# Sequence changes in a minibinder against a Brevibacterium polyketide cyclase family protein

The target was a polyketide cyclase / dehydrase and lipid transport protein from Brevibacterium.

Target sequence: MTEPTPDSSAPTDGGKVPAEATTASDGAVFDTIDPALKVVSIEIEVAASASEIFELVADPARQPEWDGNDNLGTAAAGQRPTGVGTSFITTLTKGVDRENHIVDFEEGRLIAWKPSEVGGEPFGQKWTWEVTATGDRSSLVRHTYDWTELRDLQRLPRAQSTKSENLLASVERLKALAER

Starting minibinder sequence: GEYTLALGLKVKSLEEAAEVLAAFIRAANGEDADDNLSDENGKELKEEFIASFSPEDLEYIFYLVKKLENQ

Predicted starting complex, target first:
Amino acid sequence: MTEPTPDSSAPTDGGKVPAEATTASDGAVFDTIDPALKVVSIEIEVAASASEIFELVADPARQPEWDGNDNLGTAAAGQRPTGVGTSFITTLTKGVDRENHIVDFEEGRLIAWKPSEVGGEPFGQKWTWEVTATGDRSSLVRHTYDWTELRDLQRLPRAQSTKSENLLASVERLKALAER
Amino acid sequence: GEYTLALGLKVKSLEEAAEVLAAFIRAANGEDADDNLSDENGKELKEEFIASFSPEDLEYIFYLVKKLENQ
């Protein structure tokens, strides 16, 4: 009788390993999710200039005016970013502070940020706004939520719950605000 | 083994399933660290998760969830 010498030496049996020995998969479950499901995007025409729309999305103090998901509570004035490598702080409607690191920036056209705890590293989600002028008073606005780098299990449910309808809720409020 | 869940998730054990479910329960109750999603979205995801398991496995999963909540 030959004893096998398996190359994988993990003698674990699913469901029978003691909880204290195998608890908390710190991100492995994320590797099982189709990457295409981790990017949600919506695009809409807005009857306003690109610069007007960009200012509404780029100034954190203006974000509560267009947030359609009861999420962005307040942000202090004076935090409007001017480039990559800076951050701004929002207070969510639950009262939690969030730091948002600017990772893409093109004045009047593109802004993207990654949230973290204040003073911390990004969790892995990325929010993007793109504004493309289609005329003097018309623009195409694209809004994207990308959680391909997220590995925090406590944030998995909210990432999975964020659908195109959630993005559309904000984009429609932004449209209404910009077209006033 | 592996358990394939709704939403395309895979977990390697019922202990991992319990940790995922505990996170879904916290989000559905508005008790996580992030802001709220709508209650309907949270409930829907929790229901889809639960539907992925046999009644026997669910009984064990809920037992494990209660142990996690008491820590």
């Amino acid at each position: 009788m030959t004893e096998p010498t398996p190359d994988s030496s993990a003698p674990t049996d699913g469901g029978k390993v003691p909880a204290e020995a195998t608890t908390a998969s710190d991100g492995a479950v994320f590797d099982t999710i189709d990457p295409a499901l981790k990017v949600v995007s919506i695009e809409i025409e807005v009857a306003a200039s690109a610069s007007e729309i960009f200012e509404l999305v780029a100034d954190p103090a203006r974000q509560p005016e267009w947030d359609g998901n009861d999420n962005l509570g307040t942000a202090a004035a004076g935090q409007r970013p001017t480039g990559v490598g800076t951050s701004f702080i929002t207070t969510l409607t639950k009262g939690v502070d969030r730091e948002n690191h600017i990772v893409d920036f093109e004045e009047g056209r593109l802004i993207a940020w990654k949230p973290s705890e204040v003073g911390g590293e990004p969790f892995g989600q990325k929010w993007t706004w793109e504004v493309t002028a289609t005329g003097d008073r018309s623009s195409l606005v694209r809004h994207t939520y990308d959680w391909t780098e997220l590995r925090d299990l406590q944030r998995l449910p909210r990432a999975q719950s964020t659908k195109s309808e959630n993005l559309l809720a904000s984009v429609e409020r932004l449209k209404a605000l910009a077209e006033r | 083994g592996e358990y394939t869940l709704a939403l395309g998730l895979k977990v390697k054990s019922l202990e991992e399933a319990a940790e995922v479910l505990a996170a879904f329960i916290r989000a559905a109750n508005g008790e996580d660290a992030d802001d709220n999603l709508s209650d309907e979205n949270g409930k829907e995801l929790k229901e889809e998760f639960i539907a992925s398991f046999s009644p026997e496995d669910l009984e064990y999963i809920f037992y494990l969830v209660k142990k996690l909540e008491n820590q």

All structures and outcomes were computed rather than measured, with the effect of each change inferred from the predicted interface.

## Leu37Glu

Replacing Leu37 in the binder's loop with glutamate weakened the modelled interaction. Leucine had rested against target Arg158 and Ser161; glutamate formed a salt bridge with Arg158 but lost Ser161. The new ion pair may not have repaid the cost of adding charge to an already acidic loop. The starting design remained the parent.

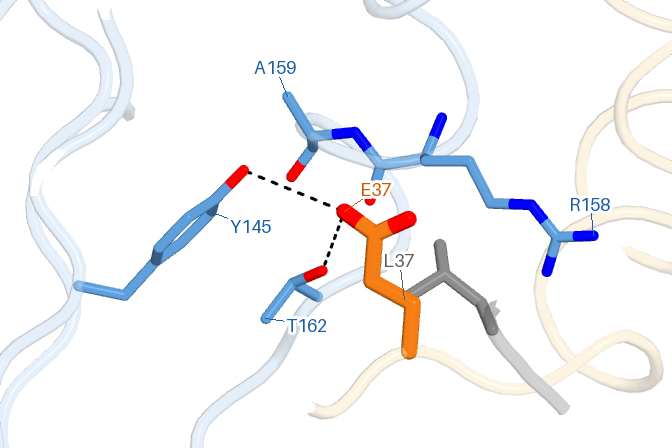
Leu37Glu, with the old binder laid onto the new pose, showing the old side chain in gray, the new one in orange, and target Tyr145, Arg158, Ala159 and Thr162 in blue. Each close-up shows one of several predicted models, with close polar atoms joined by dashes; the text counts only contacts that most of the models share.

## Ala33Asp

Ala33Asp, in the same loop, was expected to enhance affinity greatly. Alanine had only grazed target Val96, Arg98 and Arg155. Aspartate packed against Val96, made a backbone hydrogen bond to Arg98 and formed a salt bridge with Arg155, while binder Asp35 and Leu37 gained contacts with target Asn71 and Asn69, respectively. Pairing with the arginine apparently outweighed any repulsion from nearby target Glu117. This candidate became the parent.

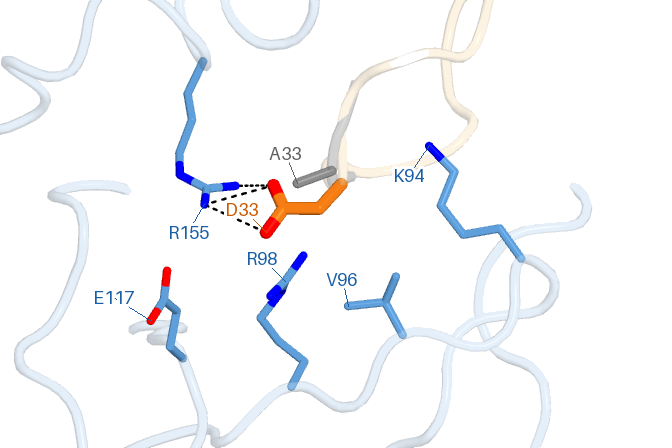
Ala33Asp among target Lys94, Val96, Arg98, Glu117 and Arg155.

## Phe24Arg

With Phe24Arg in the binder's first helix, the modelled interaction became much weaker, and the change was dropped. Phenylalanine had lain against target Pro157, which arginine scarcely reached. The binder shifted, losing its Asp39 salt bridge to target Arg158 and hydrogen bonds to the target backbone at Ala24 and Ser161. An aromatic face suits the nonpolar ring of proline and probably helped hold the helix in place.

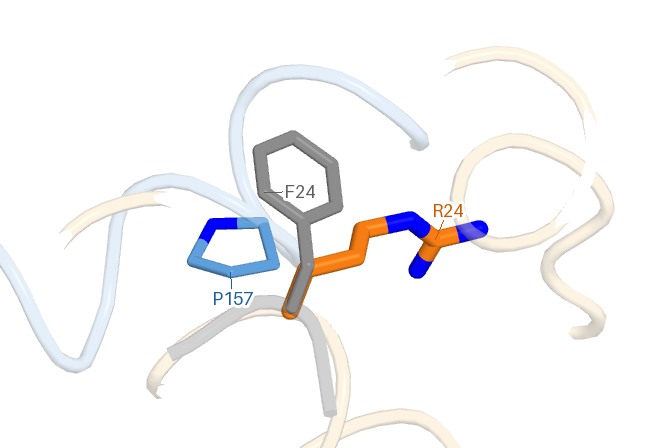
Phe24Arg beside target Pro157, with the old binder superimposed on the new pose.

## Asp39Glu

Predicted affinity was essentially unchanged by Asp39Glu in the binder's second helix. Aspartate had formed a salt bridge with target Arg158, whereas the longer glutamate found no lasting partner. Binder Glu19 gained a hydrogen bond to the backbone of target Ser25. Either the salt bridge contributed little or its loss was offset, and the parent was kept.

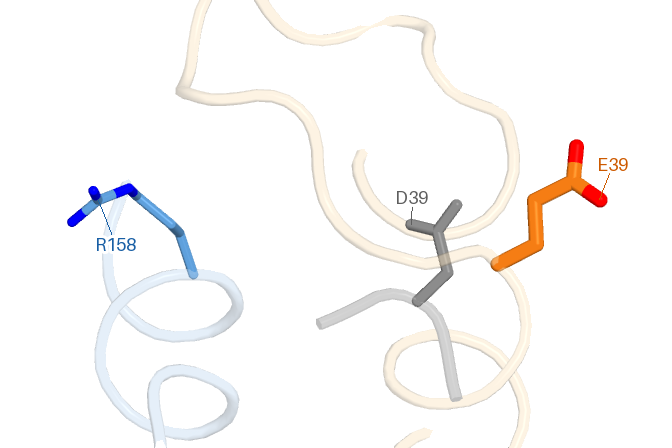
Asp39Glu beside target Arg158.

## Asp33Gly

The loop change Asp33Gly was expected to reduce affinity sharply and was not retained. Glycine lost the aspartate's salt bridge to target Arg155, its packing against Val96 and its backbone hydrogen bond to Arg98. The binder moved, and its Asp32 lost its bonds to target Lys94, although its Asp34 paired with target Arg98. Both the missing carboxylate and a more flexible backbone may have unsettled the loop.

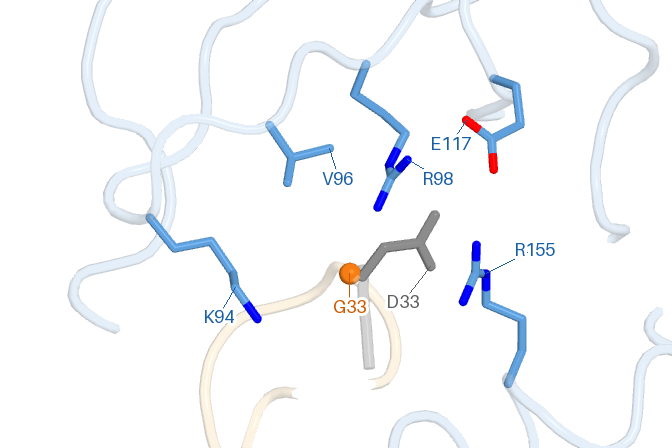
Asp33Gly with target Lys94, Val96, Arg98, Glu117 and Arg155.

## Asp33Tyr

Asp33Tyr made the modelled interaction far weaker. Tyrosine preserved the backbone hydrogen bond to target Arg98, but not the contacts with Val96 and Arg155. The binder was displaced, and its loop lost contacts with target Lys94, Asn71 and Asn69. Since alanine, glycine and tyrosine all fell well short, the site appeared to favor a compact acidic side chain, and Asp33 stayed.

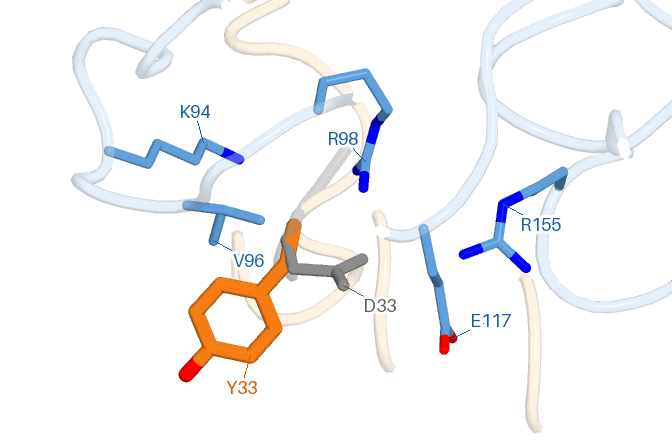
Asp33Tyr with target Lys94, Val96, Arg98, Glu117 and Arg155.

## Asp34Leu

A large reduction in predicted affinity followed Asp34Leu at the next loop position, and the candidate was set aside. Leucine kept the backbone hydrogen bond to target Lys94 and the packing against Arg155 and Arg158, but could not form the salt bridge with Arg155. Binder Asp33 also lost its packing against target Val96. One plausible cost was placing a bulky hydrocarbon among charged groups that need water or polar partners.

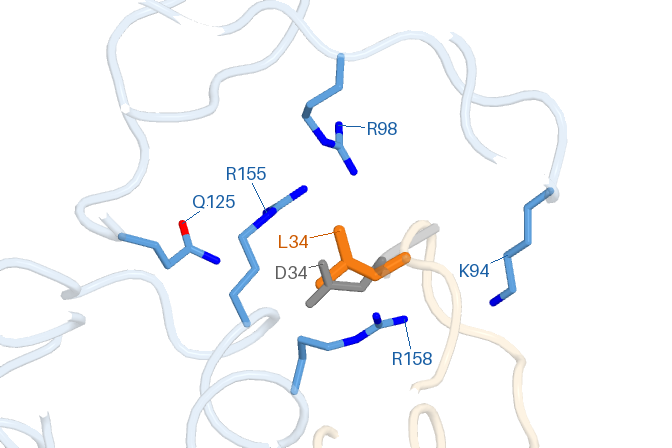
Asp34Leu among target Lys94, Arg98, Gln125, Arg155 and Arg158.

## Leu7Glu

The modelled interaction grew stronger with Leu7Glu, in a loop near the binder's N terminus. Leucine had leaned on target Gln160, while glutamate formed a salt bridge with target Lys163. Elsewhere, the binder gained a hydrogen bond to the backbone of target Ser25 and lost one to Asn71. A complementary charge seemed to suit this polar surface better than a hydrophobic group, and the change was carried forward.

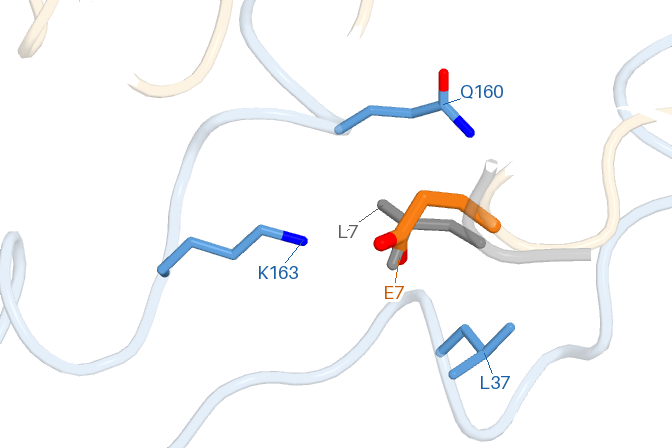
Leu7Glu near target Leu37, Gln160 and Lys163.

## Gly42Val

Gly42Val, in the binder's second helix, was expected to enhance affinity. Glycine had made only marginal contact with target Ser161. Valine fitted against target Pro157, Arg158 and Ser161 and made a backbone hydrogen bond to that serine, which binder Ser38 now touched and binder Leu45 no longer did. The small branched side chain probably filled space that glycine had left empty. The parent now carried Asp33, Glu7 and Val42.

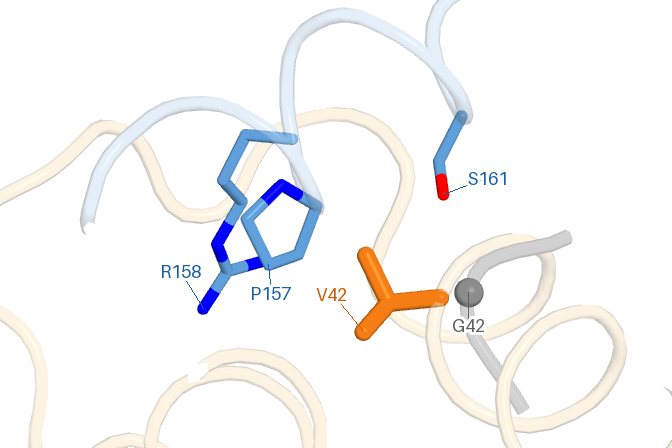
Gly42Val beside target Pro157, Arg158 and Ser161.

## Leu9Phe

In the binder's second strand, Leu9Phe gave a weaker modelled interaction and was discarded. Leucine had sat in a hydrophobic patch formed by target Val29, Ile33 and Leu156. Phenylalanine kept the first two but met polar Gln160 in place of Leu156, and binder Ala23 lost its packing against target Leu153. The larger, flat ring likely matched the shape of this patch less well.

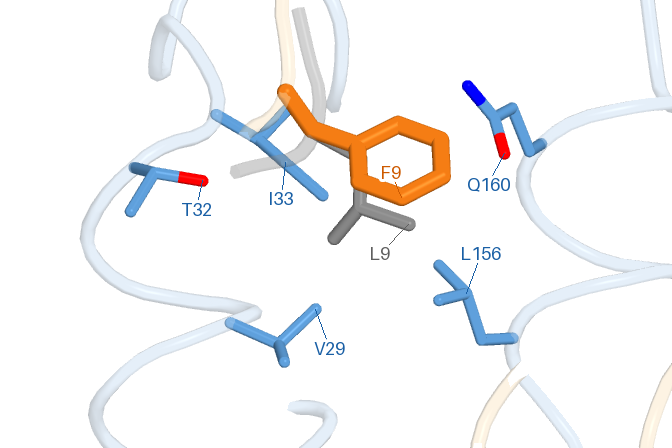
Leu9Phe with target Val29, Thr32, Ile33, Leu156 and Gln160.

## Asp34Gly

Asp34Gly left the modelled interaction about as strong as the parent's and was not adopted. The backbone hydrogen bond to target Lys94 survived at this position, while the salt bridge to Arg155 and the packing against Arg158 disappeared. The aspartate side chain thus seemed dispensable in this parent. The earlier leucine result may have reflected what leucine introduced more than the charge it removed.

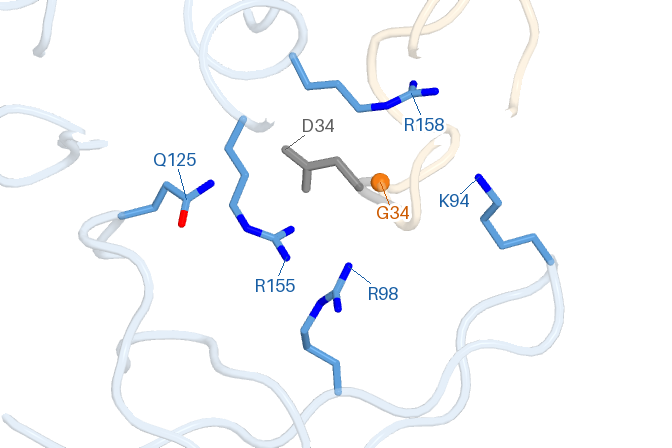
Asp34Gly among target Lys94, Arg98, Gln125, Arg155 and Arg158.

## Ala27Asp

Ala27Asp, in the binder's first helix, was expected to reduce affinity severely. Alanine had nestled against target Pro157 and made a backbone hydrogen bond to Arg158. The candidate could not be placed reliably on the target, so its contacts offered no explanation. The parent's structure suggested that a larger, charged group would be hard to accommodate against the proline, and Ala27 was kept.

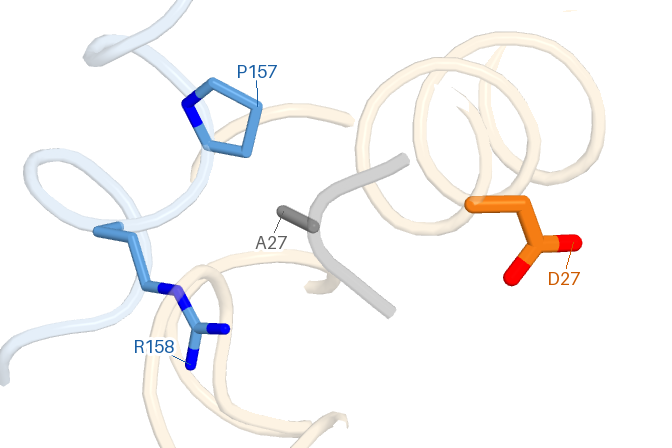
Ala27Asp near target Pro157 and Arg158, with the candidate laid onto the parent's pose.

## Leu37Ser

The loop change Leu37Ser had no appreciable effect on predicted affinity. In this parent, leucine contacted target Asn69, Asn71, Trp127 and Thr162. Serine retained only Thr162, but added a hydrogen bond to target Ser161 and a backbone hydrogen bond to Arg158. Neighboring contacts were also rearranged, with binder Asp33 gaining a salt bridge to target Arg98. Polar gains may have balanced the lost packing, and the parent stood.

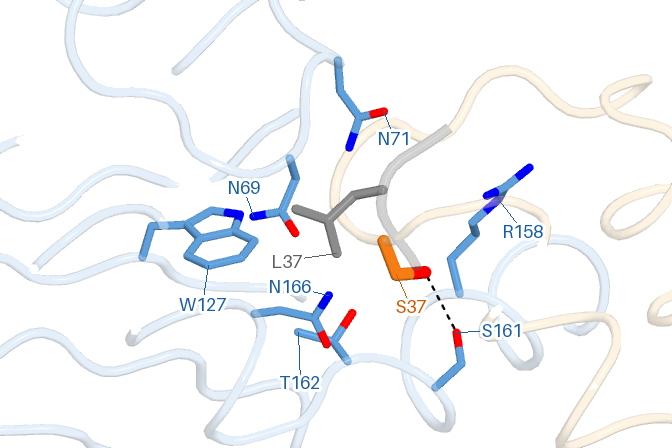
Leu37Ser with target Asn69, Asn71, Trp127, Arg158, Ser161, Thr162 and Asn166.

## Asp34Glu

With Asp34Glu, the modelled interaction stayed level with the parent's. Glutamate kept the aspartate's contacts and reached further, adding a salt bridge to target Arg98 and a hydrogen bond to Gln125, while binder Arg26 lost its hydrogen bond to target Gln154. As with glycine, the result suggested that polar side-chain contacts here brought little net benefit. Asp34 was retained.

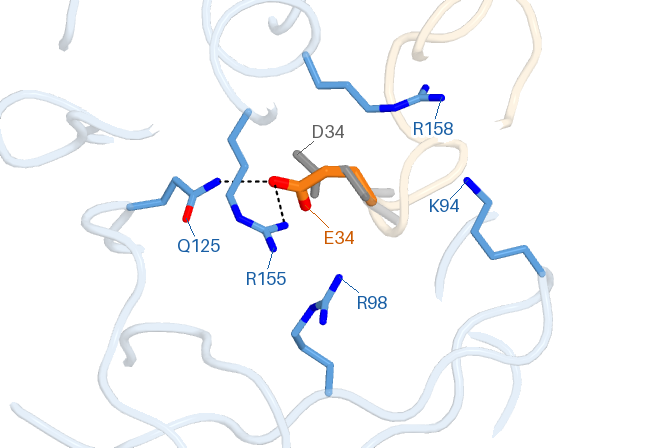
Asp34Glu among target Lys94, Arg98, Gln125, Arg155 and Arg158.

## Val11Phe

Predicted affinity fell with Val11Phe in the binder's second strand, and the change was rejected. Phenylalanine packed against target Val29, which valine had only brushed. However, binder Leu9 lost target Val29 and Leu156, and binder Ala23 lost target Leu153. The ring appeared to crowd Leu9 out of its patch, a cost that new contacts with target Gln160 and Leu156 did not recover.

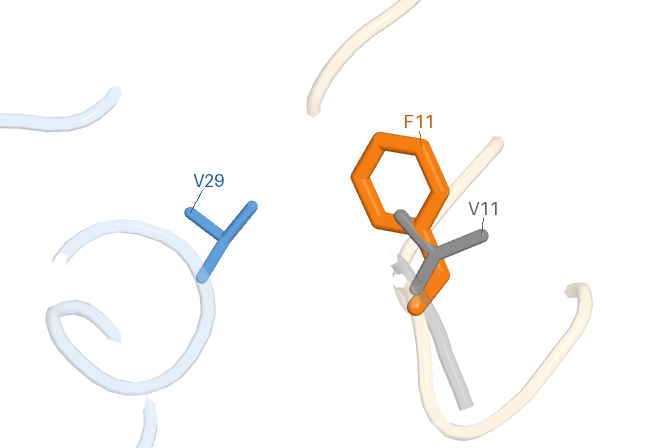
Val11Phe beside target Val29.

## Asp39Asn

Asp39Asn, in the binder's second helix, was expected to leave affinity much the same. The neutral amide replaced the salt bridge to target Arg158 with a hydrogen bond. Together with the glutamate candidate, this implied that an ion pair was not required at this position. The parent was unchanged.

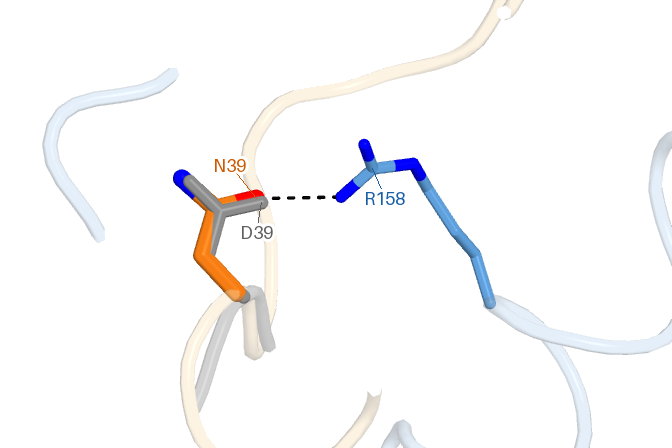
Asp39Asn beside target Arg158.

## Leu64Val

Leu64Val, in the binder's third helix, made no clear difference to the modelled interaction and was not carried forward. Neither side chain made consistent contact with the target, which probably explained the tolerance.

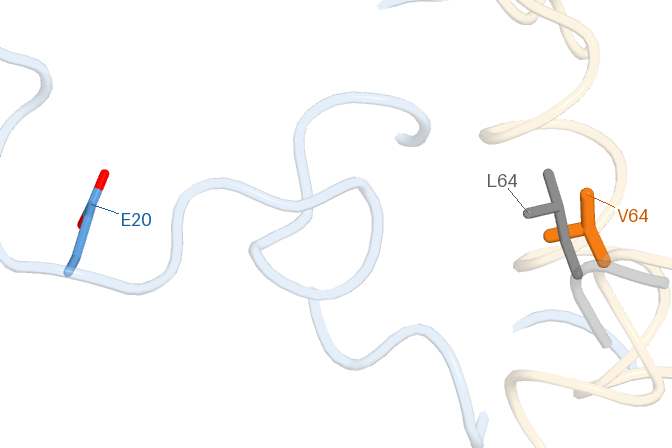
Leu64Val shown with target Glu20.

## The design with Leu7Glu, Ala33Asp and Gly42Val

The best candidate overall combined Leu7Glu, Ala33Asp and Gly42Val. Its interface was predicted with confidence, and its modelled interaction was far stronger than that of the starting design.

Its sequence: GEYTLAEGLKVKSLEEAAEVLAAFIRAANGEDDDDNLSDENVKELKEEFIASFSPEDLEYIFYLVKKLENQ

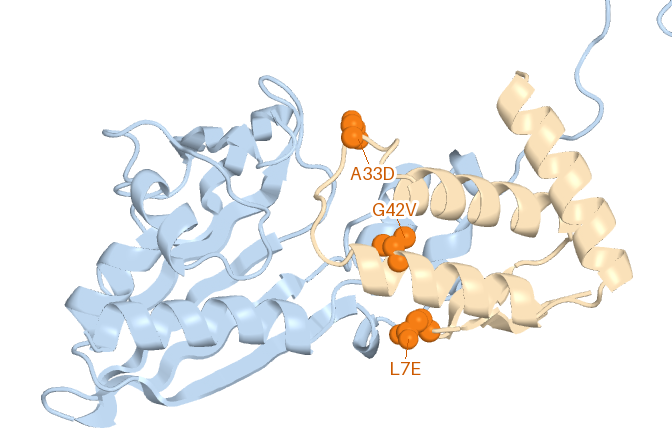
The whole complex, with the target in pale blue, the binder in pale orange, and the side chains from Leu7Glu, Ala33Asp and Gly42Val as orange spheres.

## What the predictions favored

The predictions favored acidic residues at particular basic sites on the target. The clearest was binder Asp33, paired with target Arg155 and held to Arg98 by a backbone hydrogen bond, followed by binder Glu7 opposite target Lys163. Other salt bridges mattered less: binder position 34 accepted glycine or glutamate, and position 39 accepted glutamate or asparagine. Position 37 tolerated serine in place of leucine.

They also favored closely fitted nonpolar packing. Target Pro157 was best served by aromatic Phe24, small Ala27 and branched Val42 on the binder, and the target patch of Val29, Ile33 and Leu156 by binder Leu9.

The binder changes to avoid, according to these predictions, were charged residues facing the proline (arginine at 24 or aspartate at 27), alanine, glycine or tyrosine at 33, and leucine at 34. Phenylalanine at 9 or 11 and glutamate at 37 carried smaller but clear predicted costs, even though each made a new contact.